The starting design is a 71-residue minibinder with three helices and a trailing loop. Its target is a plastid lipid-associated protein/fibrillin conserved domain-containing protein from Synechococcales.

Target sequence: MDPTLAGTPDAADLLRMEAISRRQGGAVEAAQLIGSWRLQRTWPRGSQRPADLASGLLRAFGARLVIEAPGPGEELAIRNSVQLGGVELTFAGQARLEGKRPLLLFRFERLRLALGPWRALDRALPQQLPFDQQRASGLPFFALIGGGVNQGWLAARGRGGGLALWTLDPADDRAHASA

Starting binder: MEELLKAAKKLAEEYAKKNPEAKELMDEIEEAVKKASGSDSEAVEIARILFAIAGLQYINMYSTGGVEDDN

Binder helix 1 lies against a target helix bearing L57 and F61, and helix 2 covers the target strands around L113 and L121. Helix 3 runs across a hydrophobic surface that includes target V82, V87, L89 and F91, then leads into the loop near target F142. All structures and outcomes here are computed predictions, untested by experiment. Each variant is built on the best design so far, called the template.

## Variant 1: Helix 2

The predicted affinity with A32→Y trails that of the starting design. Binder A32 rests against target A120 and L121, and with tyrosine there the complex cannot be modelled reliably. The ring probably needs more room than this close approach allows.

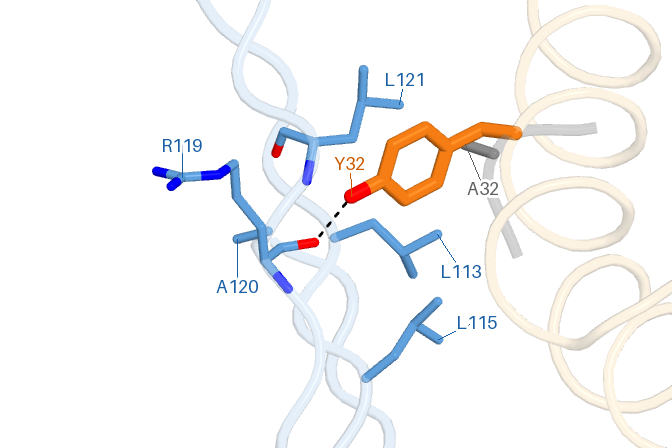
A32→Y near target L113, A120 and L121, with the old side chain gray, the new one orange and target residues blue. In every panel, a dashed line is a polar contact in that particular model; the text follows the consensus of the predictions, so the two can differ.

## Variant 2: Helix 3 and the loop

Following A47→L/A54→L/V67→T, the binder is predicted to bind much less tightly. Binder A47 sits against target L113 and binder A54 against target F91, while binder V67 only grazes target R159. No dependable pose emerges. Two leucines may crowd the face of helix 3, though the three effects cannot be separated.

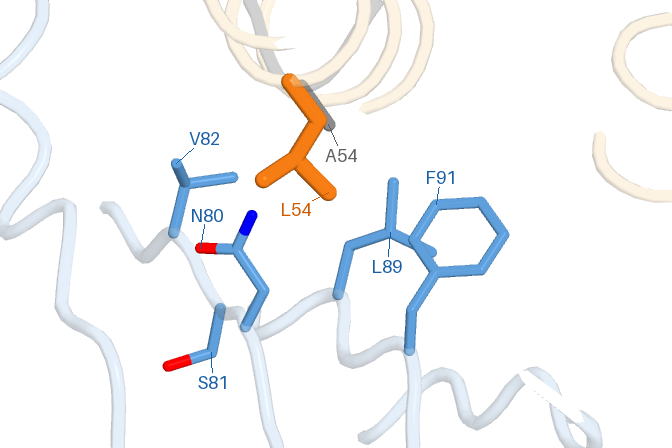
A54→L among target V82, L89 and F91.

## Variant 3: Positions 51, 61 and 65

Adding F51→V/M61→V/G65→P should make modelled binding much tighter. Binder F51 lies on target L89 and F91, whereas valine just brushes L89. At binder position 61, valine keeps target F142 and A164 but gives up methionine's other contacts, including backbone hydrogen bonds to target R159 and G160. Neither glycine nor proline at 65 holds a steady contact.

Smaller side chains may let the helix settle better, and proline may stiffen the loop, but no single mutation can take the credit. This variant becomes the template.

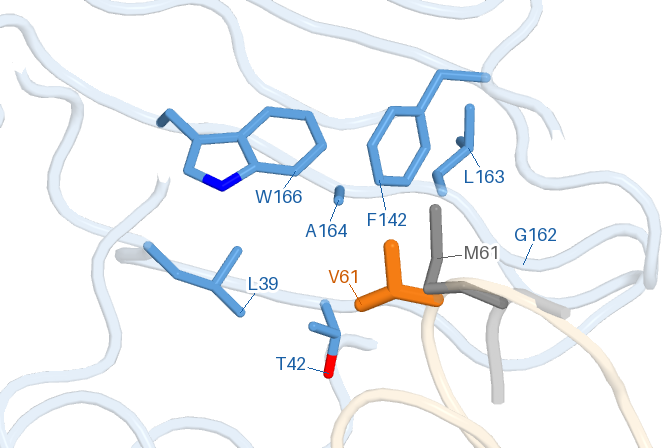
M61→V near target F142, G162 and A164.

## Variant 4: Positions 8, 46 and 68

Should the binder carry A8→S/I46→L/E68→Q, its predicted affinity falls sharply. Binder position 8 still meets target F61, position 46 still meets target L84 and V87, and position 68 remains free. A hydroxyl beside an aromatic ring could be unfavorable, but the contacts do not explain the drop.

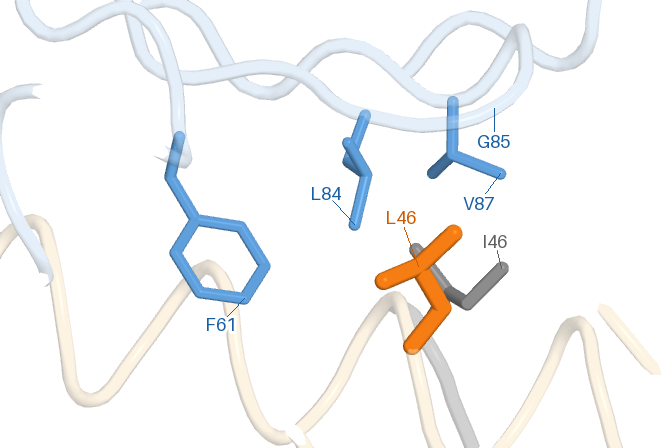
I46→L beside target F61, L84 and V87.

## Variant 5: Position 47

The computed affinity with A47→I falls far short of the template's. Binder A47 lightly touches target V87 and L113, and isoleucine leaves no trustworthy pose. Together with the leucine in variant 2, this suggests a space too tight for a branched side chain.

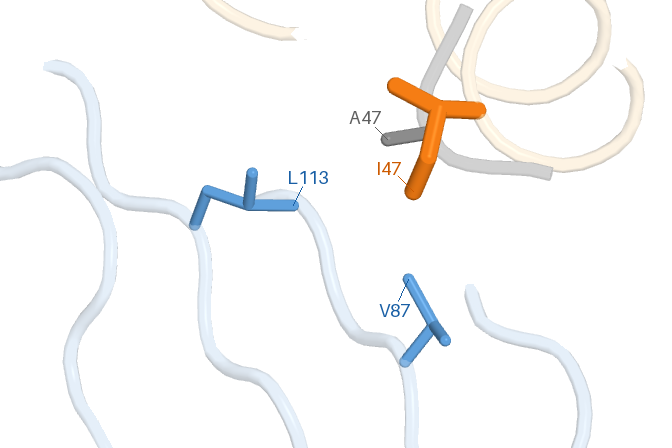
A47→I next to target V87 and L113.

## Variant 6: Along helix 3

After V51→W/N60→L, the binder is expected to bind far less tightly. Tryptophan reaches target F91, where valine only skims target L89. Leucine, like the asparagine before it, makes glancing contact with target T42, A54 and G162. Renewed bulk at 51 or the loss of a polar group at 60 could be responsible.

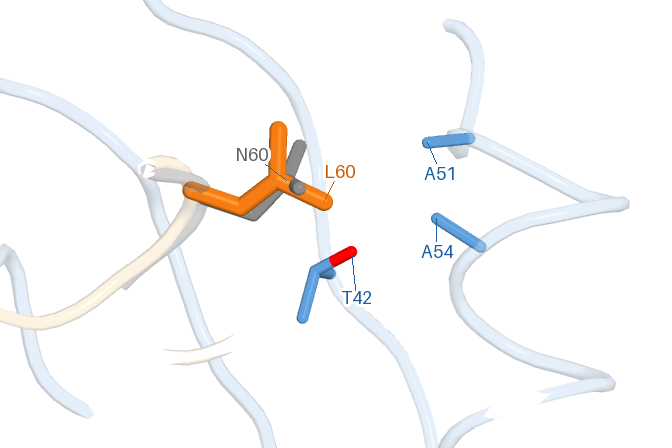
N60→L near target T42, A51 and A54.

## Variant 7: The start of the loop

Adding Y62→Q should tighten binding in the prediction. Binder Y62 hydrogen-bonds to target N80 and nestles against target F106, F108 and F142. Glutamine trades all this for a backbone hydrogen bond with target G160. Removing the ring may let the loop take a more comfortable path, so extensive contact need not mean a good fit. Q62 joins the template.

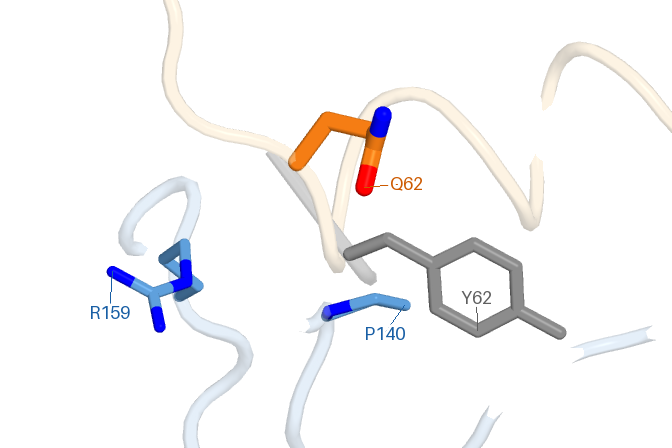
Y62→Q near target P140 and R159, with the old binder overlaid on the new pose.

## Variant 8: Position 43

If the binder carries A43→L, its predicted affinity holds about steady. Both side chains merely brush target V87, so the added hydrophobic surface appears to go unused. The template keeps alanine.

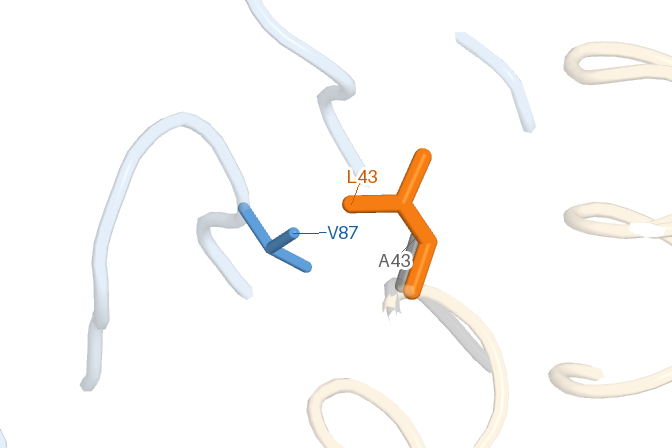
A43→L beside target V87.

## Variant 9: Positions 49, 54 and 68

The modelled affinity with I49→A/A54→V/E68→W is below the template's. Binder position 49 still touches target F61, now with a much smaller side chain. Valine at 54 presses on target V82 and F91 more firmly than alanine does, while tryptophan loses glutamate's faint contact with target R45. Thinner cover for F61 or crowding at 54 may contribute.

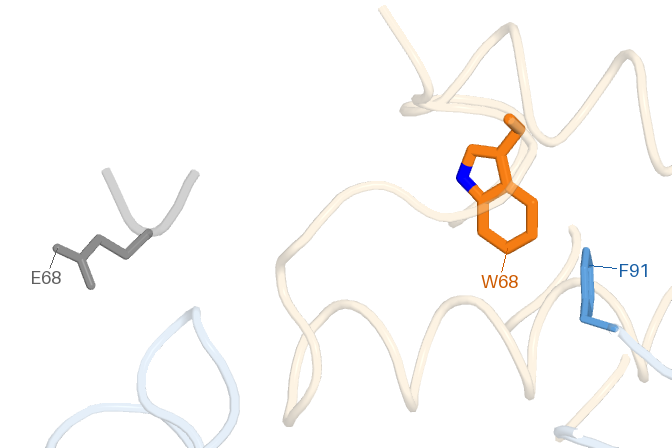
E68→W with target F91, the old binder superposed on the new pose.

## Variant 10: Positions 53, 61 and 68

Following I53→T/V61→T/E68→R, predicted binding is much weaker. Threonine at 53 keeps target L57 and F61 but exchanges V82 for L58. Threonine at 61 keeps target F142, loses F106 and gains backbone hydrogen bonds with R159 and G160. Arginine at 68 finds no stable partner. Two hydroxyls placed against hydrophobic surface plausibly cost more than those bonds return.

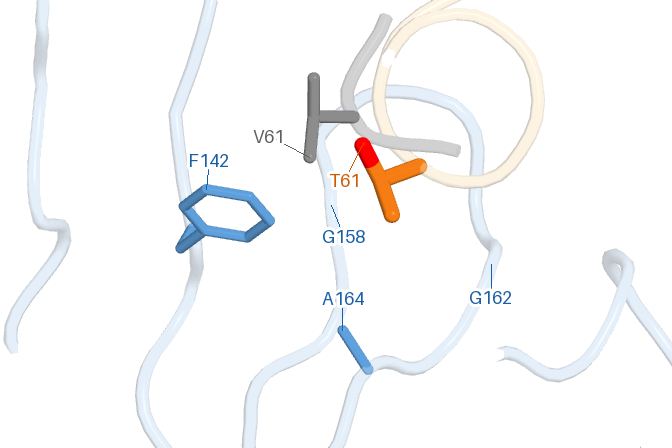
V61→T near target F142, G162 and A164, with the old binder overlaid on the new pose.

## Variant 11: Helix 2 and the loop

Introducing I29→V/T64→N is predicted to strengthen binding. Binder I29 contacts target L89 and L113, and the shorter valine keeps only L113. Asparagine at 64 grazes target G160, where threonine has no lasting contact. Either a closer fit of helix 2 or a better loop shape could explain the gain, and both mutations enter the template.

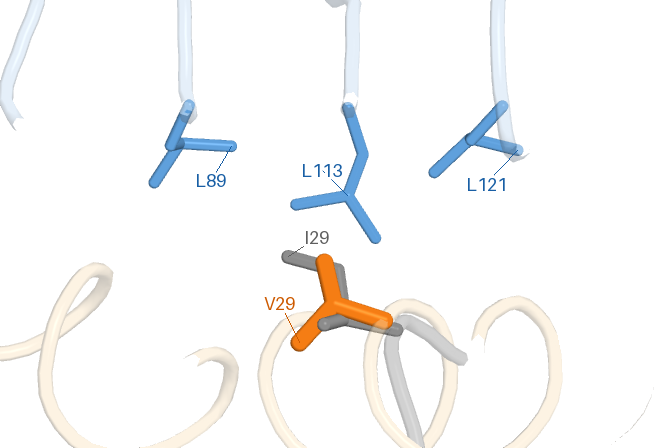
I29→V among target L89, L113 and L121.

## Variant 12: Position 48

Should the binder carry R48→Y, its computed affinity drops steeply. Neither side chain holds on to the target. Elsewhere, binder A7 loses target L53, binder L56 loses target L57, and binder N60 loses its backbone bond to target G160, although other contacts form. The effect seems indirect, perhaps through the binder's own packing.

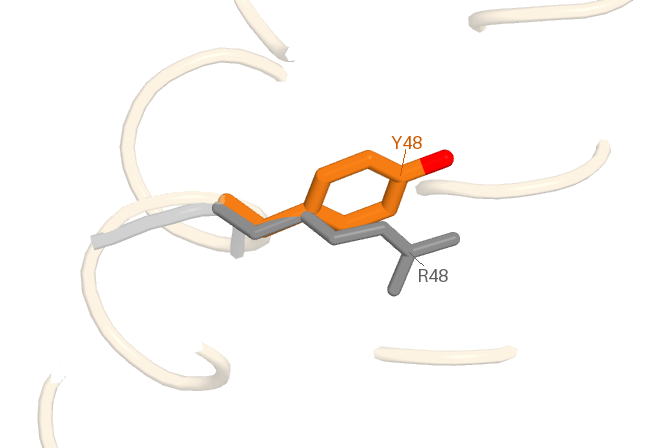
R48→Y, with no target residue close enough to draw.

## Variant 13: Helix 1

The predicted affinity with L4→Y roughly equals the template's. Leucine touches target L57, and tyrosine also spreads over target L53, G56 and A60. Contacts shift around binder L56, N60 and V61, which may offset the wider footprint. L4 stays.

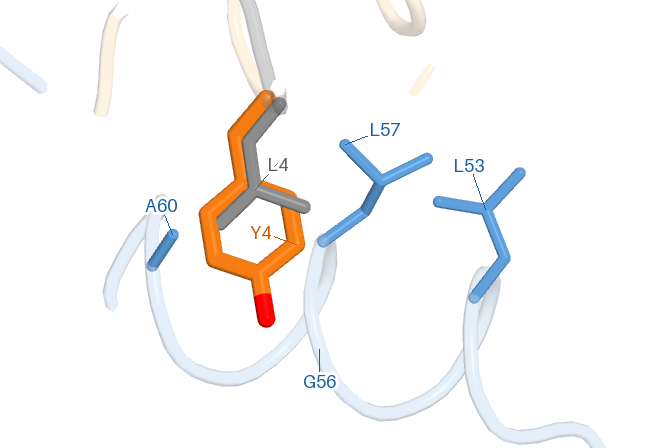
L4→Y against target L53, G56, L57 and A60.

## Variant 14: Positions 29, 56 and 68

After V29→I/L56→Q/E68→G, the binder is expected to hold the target far less tightly. Binder position 29 keeps target L113, and glycine at 68 loses only faint contacts. Binder L56 lies against target A54, L57 and L58, all of which glutamine abandons, and binder Q57 loses its hydrogen bond to target N80. Losing the leucine is the likeliest cause, though it is not tested alone.

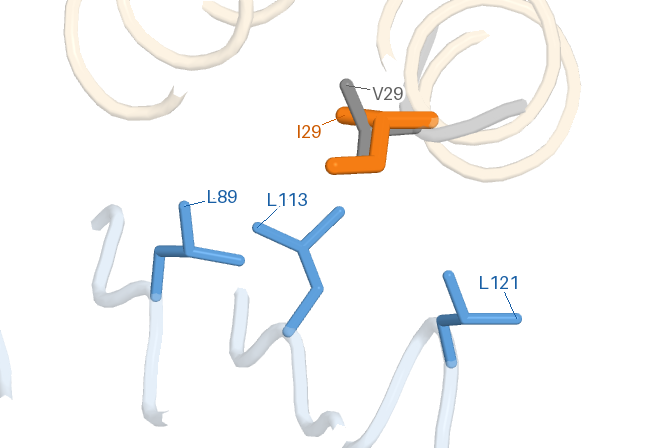
V29→I near target L89, L113 and L121.

## Variant 15: Positions 61, 63 and 70

Adding V61→M/S63→D/D70→Q should leave modelled binding about the same. Methionine gives up target F106 and P140, keeps F142, and reaches G158 and G162 through A164, with backbone bonds to R159 and G160. Binder position 63 stays peripheral, while glutamine at 70 forfeits a salt bridge with target R22. Gains and losses may cancel, so valine at 61 is not clearly superior. The template is unchanged.

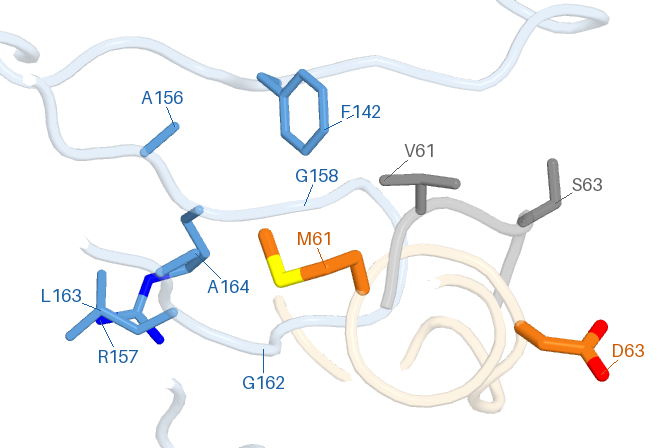
V61→M and S63→D near target F142, G158, G162 and A164.

## Variant 16: Helices 2 and 3

With E28→F/A47→G/L50→S, predicted affinity falls a long way. Phenylalanine still meets target L121 and R123 but cannot form glutamate's salt bridge with R123. Glycine loses target L113 and tends to loosen helices. Binder L50 spans target F61, V82, Q83 and V87 through L89, whereas serine retains only L89. That probably leaves a hydrophobic cavity, although any of the three could contribute.

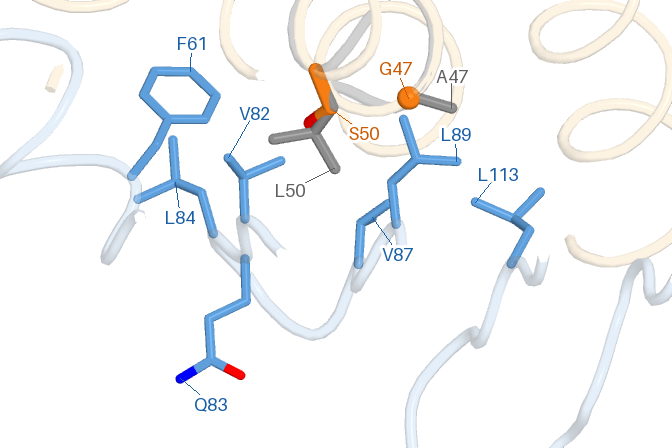
L50→S and A47→G facing target F61, V82, V87, L89 and L113.

## Variant 17: Positions 53 and 58

The computed affinity with I53→A/Y58→M lies far below the template's. Alanine keeps target F61 and V82 but no longer reaches target L57 and L58. Methionine finds target F106, F108 and F142, where binder Y58 has no steady contact, yet this does not rescue the design. As in variant 10, position 53 seems to need isoleucine's hydrophobic bulk, though neither variant isolates it.

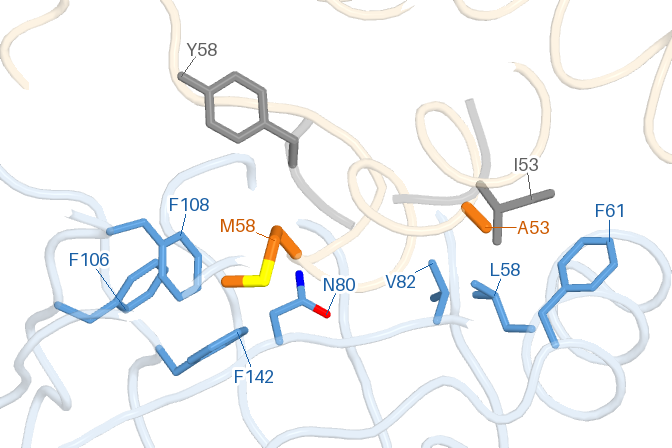
I53→A and Y58→M near target L58, F61, V82, F106 and F142.

## Variant 18: Position 46

Following I46→Y, the binder is predicted to bind about as tightly as the template. Tyrosine keeps target L84 and V87 and adds G85, while binder L50 loses target E88. The site appears to have room for a ring without rewarding it, and I46 stays.

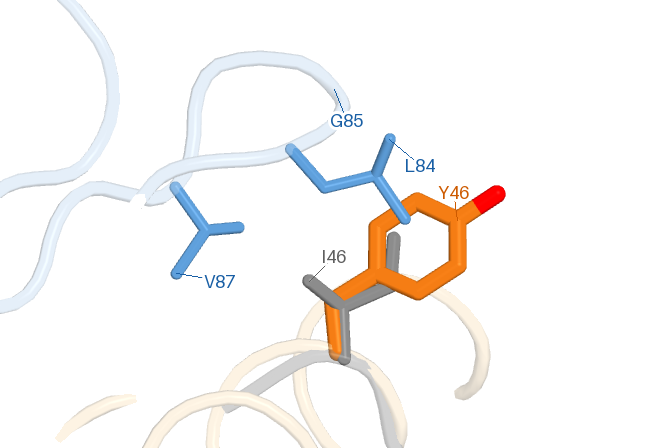
I46→Y beside target L84, G85 and V87.

## What the predictions favor

The best design overall is variant 11, which carries I29→V/F51→V/M61→V/Y62→Q/T64→N/G65→P. Its interface is modelled with confidence, and its predicted binding is far stronger than the starting design's.

Final binder: MEELLKAAKKLAEEYAKKNPEAKELMDEVEEAVKKASGSDSEAVEIARILVAIAGLQYINVQSNPGVEDDN

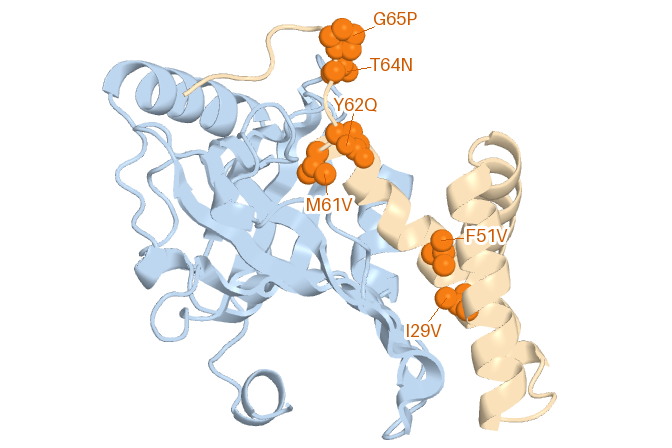
The final complex, with the target pale blue, the binder pale orange and side chains that differ from the start as orange spheres.

The predictions favor a hydrophobic face on binder helix 3. Its L50, I53 and L56 cover target L57, L58, F61, V82 and L89, with I46 and I49 alongside. Variants that make L50, I53 or L56 polar or small fare badly, though always with other mutations present. Binder position 61 suits a nonpolar side chain, valine or methionine, against target F142.

Close approaches favor small residues: alanine at binder positions 32 and 47, and more tentatively alanine at 54 and valine at 29 and 51. Glutamine is preferred to tyrosine at 62.

Polar contacts complete the modelled interface. Binder E28 pairs with target R123, binder Q57 with target N80, and binder N60 with the target backbone around G160. Binder D69 and D70 meet target R159 and R22, though none of these polar contacts is tested alone.

Extra bulk brings no predicted gain at binder positions 4, 43 or 46. The changes to avoid are large side chains at 32 and 47, tyrosine in place of R48, and the loss of hydrophobic cover along helix 3.